The target is a TrfB-related DNA-binding protein from Bacillales, possibly a single domain of it: MGAVAIDVNANERKLEVMFPMDTKEGVETFLEHYTYLKELMYFSGDYDALIMVIDFEDAFDNCGLTVAERLIIQKVFIEDMKRVDIAKELGVTKQTVQNWSNRSIEKIAKYYKEVEESE

The starting binder is a nanobody of 120 residues: QVQLVESGGGLVQAGGSLRLSCAASGSVVRFGFGGWYRQAPGKQREVVATSISPDDINYADSVKGRFTISRDNDKNTVDLQMNNLKPEDTADYYCRALTEGPRLLFKDYWGQGTQVTVSS

The predicted pose of the binder on its target:
């Protein structure tokens, strides 16, 4: 097996560019890849993925999500459930699920934006 | 290990009342979401009432105005007050709770159920 040179700084910049976490779109895209990033850190020891996952998990714990908002992130992005099925399971409307998802993403993006501004 | 324990089921005449109670046993946990579900023989399990927060409470249309869900976050209990019971309320009633687990993981627990029978 030939050795592969990996530029940790380049990988870190690439992930940061792929996931601009101070935006709703960036947070949503990151969440869609969250399981993959965890696999990268677990199975390949990818240091950039590790840092990004750890930073996100800290933000998730500290951005002020309600129980419903945290639950929706788990069901939509980790369990890969459709919003209509989540609504049926929880006894709420599909619009309520959508509202929780939107507010979750907004709170996460706001947290990252505030951290950047305080540096 | 967390277990949900239901109590308060039984046989009651139509128009009567029952109060179902659900408590966590074992380790101390905080309930996030709490709910009651029911399943009549030969039918699919359906939602009866859910409490996402003290201000976010939802009821099935068939029980609105008759049933009230309440939580005691200090005792980690979820109760269902059932008034003006009808024969169509006859079912196994199941408590469900979501508790905080390790990062990004909620633990989803179901009780073993309590039977409610409403006679005409």
């Amino acid at each position: 097996m030939g050795a592969v040179a990996i530029d940790v700084n380049a990988n870190e910049r690439k992930l940061e560019v792929m996931f601009p976490m101070d935006t709703k779109e960036g947070v949503e895209t990151f969440l869609e890849h969250y399981t993959y990033l965890k696999e990268l850190m677990y199975f390949s020891g990818d240091y950039d993925a590790l840092i990004m996952v750890i930073d996100f998990e800290d933000a998730f714990d500290n951005c002020g999500l309600t129980v419903a908002e945290r639950l929706i992130i788990q069901k939509v992005f980790i369990e890969d459930m459709k919003r209509v099925d989540i609504a049926k399971e929880l006894g709420v409307t599909k619009q309520t699920v959508q509202n929780w998802s939107n507010r979750s993403i907004e709170k996460i993006a706001k947290y990252y934006k505030e951290v950047e501004e305080s540096e | 290990q967390v277990q949900l324990v239901e109590s308060g089921g039984g046989l009651v005449q139509a128009g009567g009342s029952l109060r179902l109670s659900c408590a966590a046993s074992g380790s101390v946990v905080r309930f996030g979401f709490g709910g009651w579900y029911r399943q009549a023989p030969g039918k699919q399990r359906e939602v009866v009432a859910t409490s996402i927060s003290p201000d976010d409470i939802n009821y099935a249309d068939s029980v609105k105005g008759r049933f009230t869900i309440s939580r005691d976050n200090d005792k980690n209990t979820v109760d269902l007050q059932m008034n003006n019971l009808k024969p169509e309320d006859t079912a196994d009633y199941y408590c469900r709770a979501l508790t905080e687990g390790p990062r990004l993981l909620f633990k989803d627990y179901w009780g073993q159920g309590t039977q409610v029978t409403v006679s005409s």

The site is mostly helical, with residues numbered sequentially along each chain. The binder's CDR3 loop lies across nonpolar target residues such as Phe60, Leu71 and Ile78, and charged ones including Glu57, Asp61 and Arg70. CDR1, CDR2 and the framework meet the target around Glu89, Leu90 and Trp100. None of these nanobodies was made or assayed, so all structures and outcomes are computed. Each design is compared with the parent sequence, the best one so far.

What does p.Phe106Tyr do in CDR3? It is predicted to destabilize the complex severely. Phe106 rests against target Val67, Arg70, Leu71 and Gln74, while the tyrosine design cannot be placed reliably. The added hydroxyl may suit this largely nonpolar seat poorly.

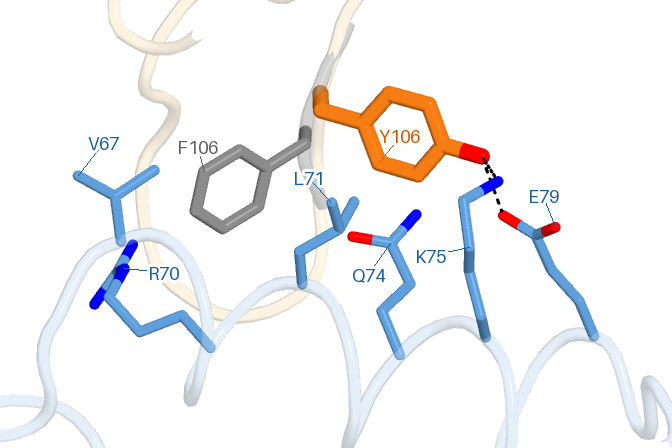
The p.Phe106Tyr swap near target Val67, Arg70, Leu71 and Gln74, with the old side chain gray, the new one orange and target residues blue. Each close-up shows one of several predicted models, with close polar atoms joined by dashes; the description keeps to bonds found in a majority of the models.

How does p.Ile52Phe/p.Leu98Met fare, with swaps in CDR2 and CDR3? The predicted effect is positive. Phe52 keeps isoleucine's contacts with target Ala68 and Trp100 and also reaches Leu90, while Met98 touches target Leu71 as leucine did. The ring may fill the space better, but neither swap can be credited alone. Both enter the parent sequence.

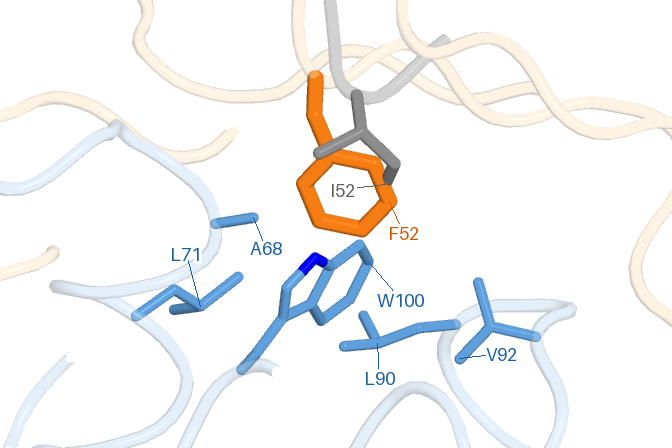
The p.Ile52Phe swap among target Ala68, Leu71, Leu90, Val92 and Trp100.

What follows from p.Phe33Tyr/p.Arg103His, in CDR1 and CDR3? This design is inferior by the score. Tyr33 still meets target Leu90. His103 hydrogen bonds to target Asp61 but lacks the salt bridge that arginine makes with Glu57 in the parent sequence. Either that loss or the new hydroxyl at 33 could be responsible.

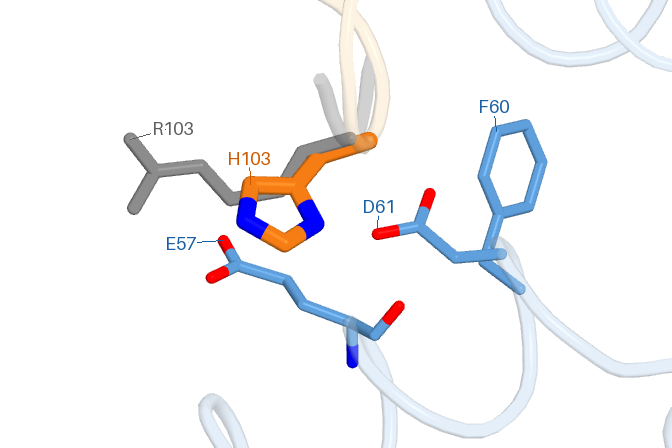
The p.Arg103His swap beside target Glu57, Phe60 and Asp61.

Does p.Thr50Ile suit CDR2? It is predicted to destabilize the complex. Isoleucine still touches target Leu90 but cannot make threonine's hydrogen bond to that residue's backbone, a likely cost. Binder Phe33 also loses Leu90, and binder Asn58 trades contact with target Val92 for a hydrogen bond to the Gly91 backbone.

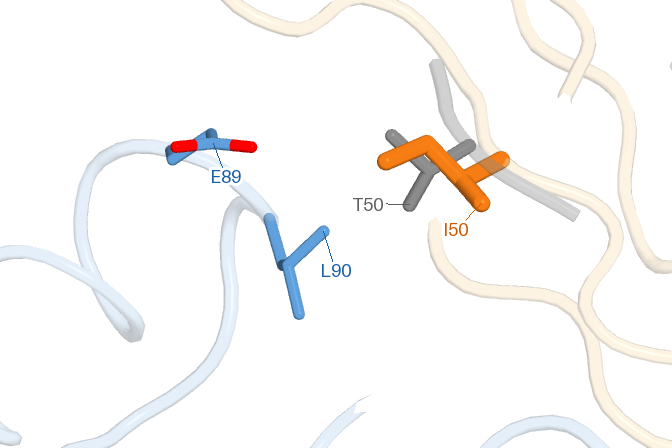
The p.Thr50Ile swap next to target Glu89 and Leu90.

What happens with p.Phe52Leu? The predicted effect is negative. Leucine keeps target Ala68 and Trp100 but no longer reaches Leu90, and a new contact between binder Asp56 and Trp100 does not compensate. This suggests that the larger ring is useful for spanning the patch.

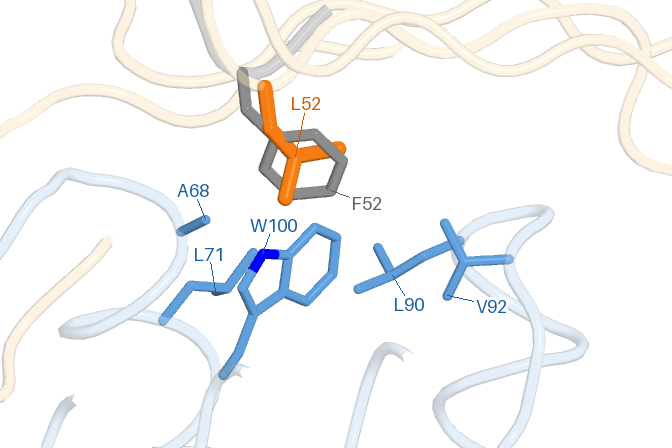
The p.Phe52Leu swap with target Ala68, Leu90 and Trp100.

How about p.Asp56Val, also in CDR2? Predicted stability is essentially unchanged. Aspartate only grazes target Ala68 and Trp100, whereas valine settles against Trp100, and binder Phe52 gains target Val92. Extra contact evidently need not bring a gain, and the parent sequence keeps Asp56.

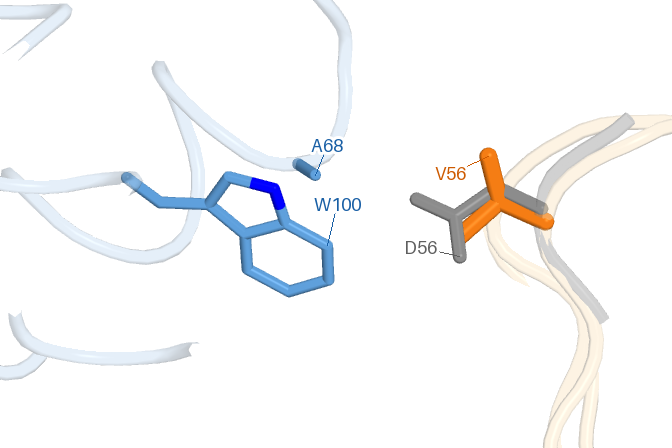
The p.Asp56Val swap near target Ala68 and Trp100.

Does p.Arg103Lys make a difference? The two designs are about level by the score. Lysine preserves the salt bridge with target Glu57 and the hydrogen bonds from the binder's backbone to Asp61 and Arg70. One long, positive side chain seems to serve as well as the other, and arginine stays.

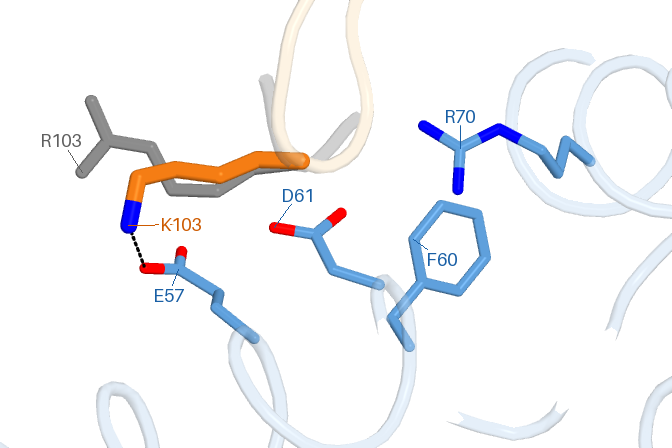
The p.Arg103Lys swap with target Glu57, Phe60, Asp61 and Arg70.

What comes of p.Pro102Leu in CDR3? The predicted effect is neutral. Proline just brushes target Asp61, and leucine makes no lasting contact, so there is probably little to win or lose. The swap is not kept.

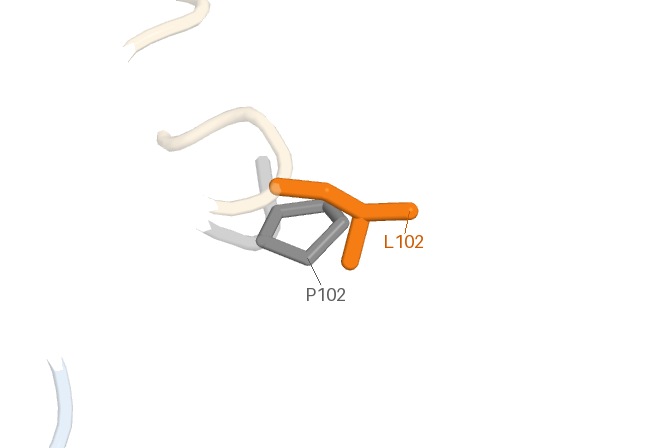
The p.Pro102Leu swap, with no target residue near enough to draw.

And p.Arg103Thr? It is predicted to stabilize the complex. The salt bridge disappears, but threonine lies against target Glu57 and Phe60 and hydrogen bonds to Asp61. A compact side chain offering both a methyl and a hydroxyl appears to suit this mixed surface better than a long, charged one. Thr103 joins the parent sequence.

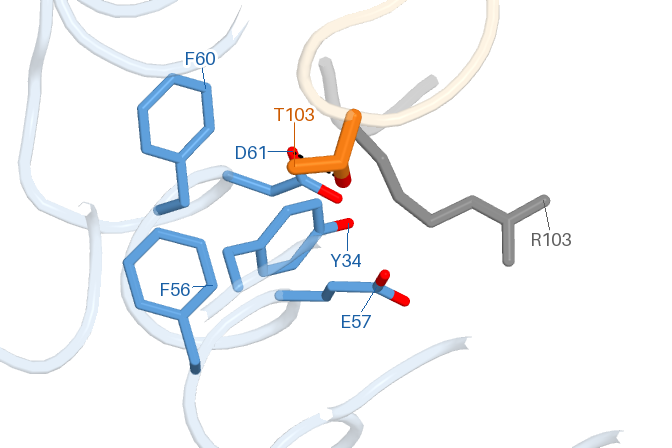
The p.Arg103Thr swap near target Glu57, Phe60 and Asp61.

What does p.Leu104Phe/p.Phe106Leu do to CDR3? It is inferior by the score. Phe104 retains target Tyr34, Phe60 and Ile78, but exchanges Ile73 and Gln74 for Phe56, Glu57 and a backbone hydrogen bond to Asp61. Leu106 loses target Val67 and its close fit against Gln74, though the backbone bond survives. Binder Leu105 now leans on Gln74, and binder Glu100 loses its salt bridge with target Arg70. The loop seems to reseat less favorably, with neither swap separately to blame.

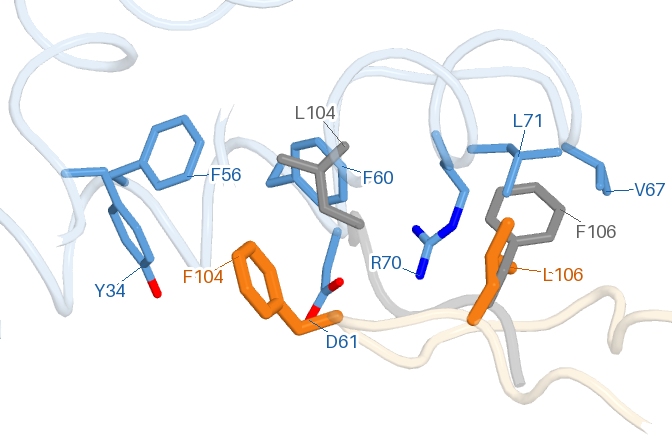
The p.Leu104Phe/p.Phe106Leu swaps, with the old binder laid onto the new pose, near target Tyr34, Phe60, Val67 and Leu71.

How does p.Glu100Met in CDR3 turn out? The predicted effect is negative. Glutamate forms a salt bridge with target Arg70, while uncharged methionine only skims Val67 and Arg70. The lost charge pairing is the likely cause.

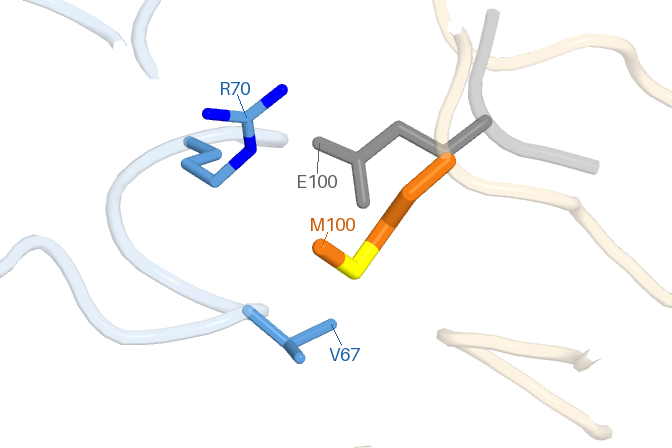
The p.Glu100Met swap beside target Val67 and Arg70.

What is the effect of p.Phe52Gln? The design is far inferior by the score. In the current parent sequence, Phe52 nestles among target Ala68, Leu71, Leu90 and Trp100, but with glutamine no dependable binding arrangement emerges. A polar amide is presumably a much poorer match for this hydrophobic patch than even leucine.

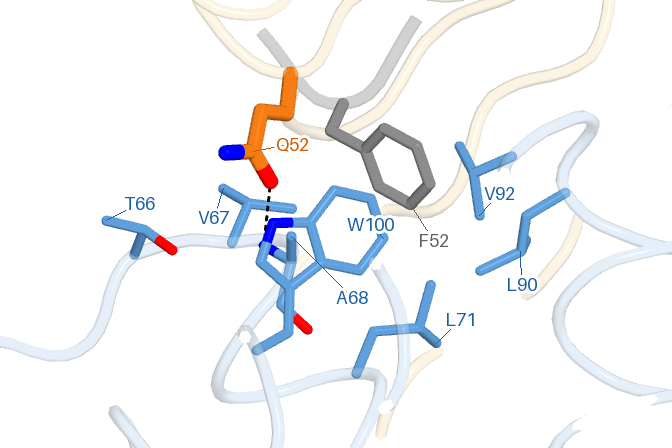
The p.Phe52Gln swap among target Ala68, Leu71, Leu90 and Trp100.

Does p.Leu105Ser matter in CDR3? It is predicted to stabilize the complex. Both residues hydrogen bond to target Gln74 through their backbone, so the contacts do not explain the gain. Removing an exposed hydrophobic side chain is one possibility. Ser105 is carried into the parent sequence.

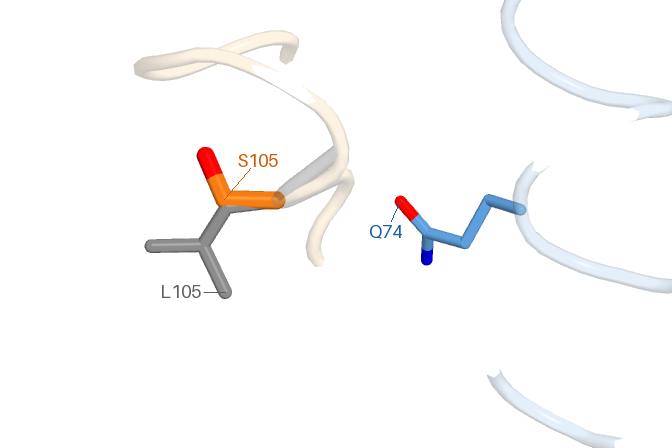
The p.Leu105Ser swap next to target Gln74.

What does p.Phe106Tyr do in this parent sequence? The predicted effect is negative, though less severe than before. Tyrosine keeps target Leu71 and Gln74 and hydrogen bonds to Lys75 and Glu79. However, it gives up Val67, Arg70 and the backbone bond to Gln74, while binder Phe33 loses Leu71. Satisfying the hydroxyl may pull the ring out of its seat.

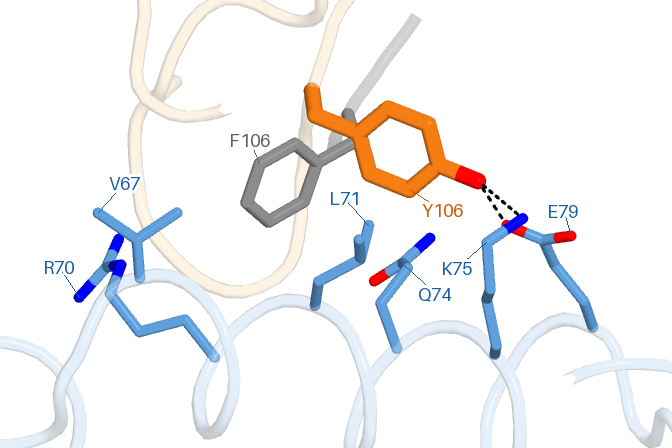
The p.Phe106Tyr swap with target Val67, Arg70, Leu71, Gln74, Lys75 and Glu79.

How does p.Gly101Ser affect CDR3? It is predicted to destabilize the complex. Glycine has no persistent target contact, and serine merely grazes target Arg70. Yet binder Thr103 slips away from target Glu57 and Phe60, and binder Phe33 from Leu71. Glycine may permit a backbone shape that positions the rest of the loop.

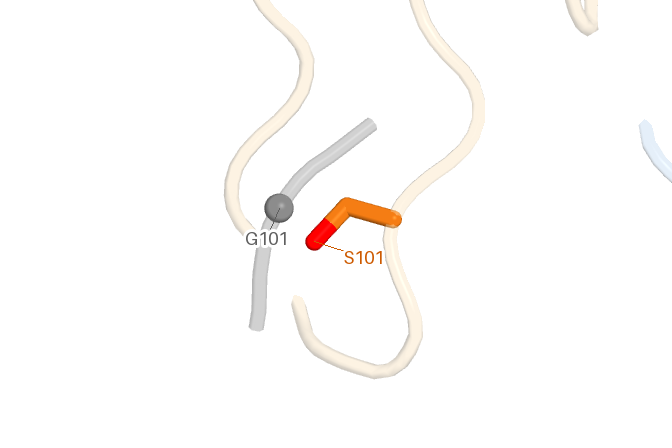
The p.Gly101Ser swap, with no target residue within drawing range.

What about p.Thr103Ser? It is inferior by the score. Serine still touches target Glu57 but loses Phe60 and the hydrogen bond to Asp61, and binder Phe33 loses target Leu71. Threonine's methyl probably both supplies nonpolar contact and helps aim the hydroxyl.

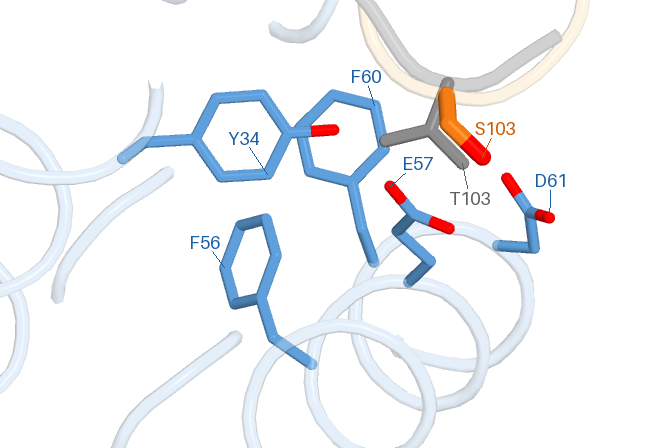
The p.Thr103Ser swap near target Glu57, Phe60 and Asp61.

Where does p.Glu100Arg/p.Phe106Gly lead? The predicted effect is strongly negative, and the design has no trustworthy position on the target. One swap puts a positive charge where glutamate paired with target Arg70. The other removes the ring that covered Val67, Arg70, Leu71 and Gln74. Both are plausible causes, and their shares cannot be separated.

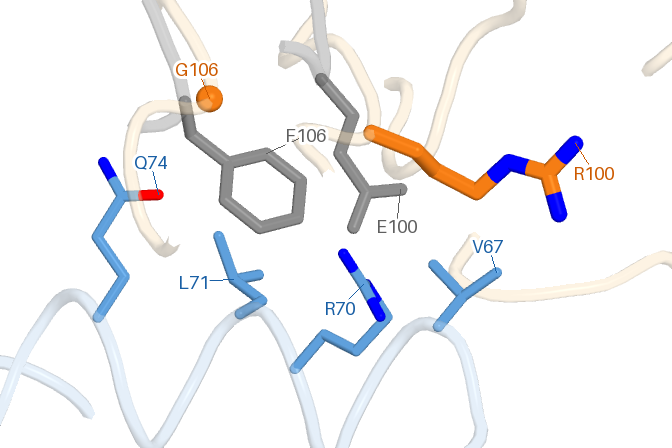
The p.Glu100Arg/p.Phe106Gly swaps near target Val67, Arg70, Leu71 and Gln74.

How does p.Asp56Glu compare? It is about even with the parent sequence by the score. The longer acid, like aspartate, makes only glancing contact with target Ala68 and Trp100. Together with the valine result, this suggests a tolerant position, and Asp56 remains.

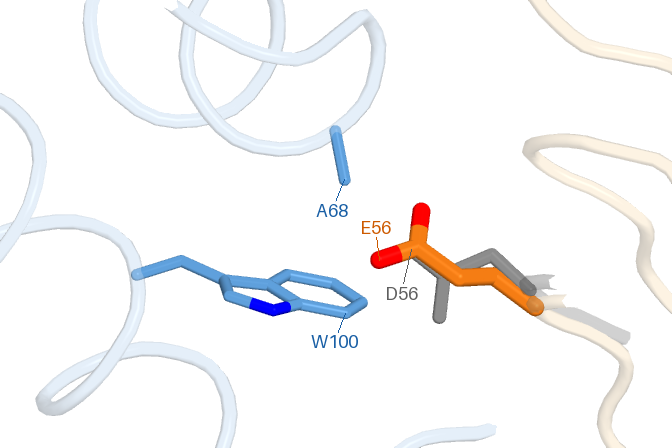
The p.Asp56Glu swap beside target Ala68 and Trp100.

The best design carries p.Ile52Phe/p.Leu98Met/p.Arg103Thr/p.Leu105Ser. It is far superior to the start by the score, although its predicted interface is only moderately certain. Its sequence is: QVQLVESGGGLVQAGGSLRLSCAASGSVVRFGFGGWYRQAPGKQREVVATSFSPDDINYADSVKGRFTISRDNDKNTVDLQMNNLKPEDTADYYCRAMTEGPTLSFKDYWGQGTQVTVSS

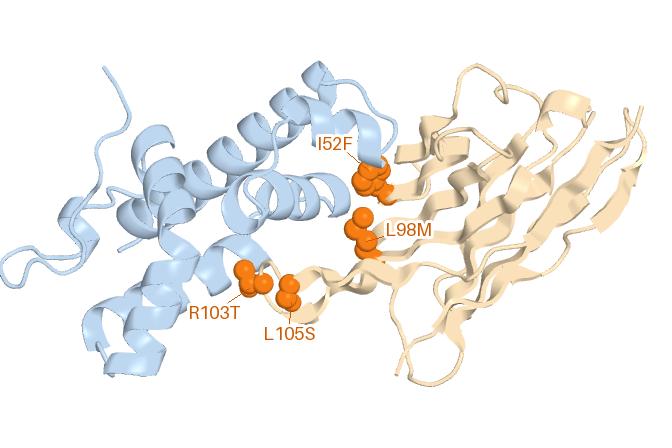
The whole final complex, with the target pale blue, the binder pale orange and the side chains that differ from the start as orange spheres.

For this target, the predictions favor phenylalanine at two binder positions: 52, against target Ala68, Leu71, Leu90 and Trp100, and 106, against target Val67, Arg70, Leu71 and Gln74. Binder Leu104 covers the nonpolar surface around target Tyr34, Phe60 and Ile78, while binder Phe33 and Met98 add contact with Leu71, although none of these three is varied alone.

Around that core, the predictions favor well-placed polar groups on the binder: threonine at 50 for the target's Leu90 backbone, an acid at 100 for Arg70, and threonine at 103 for Phe60 and Asp61. Glycine is preferred to serine at binder position 101, and serine to leucine at 105, while 56 and 102 tolerate the swaps tried. The predictions argue against a smaller or polar residue at 52, a ring hydroxyl at 106, losing the hydroxyl at 50 or the charge at 100, and trimming the methyl from Thr103.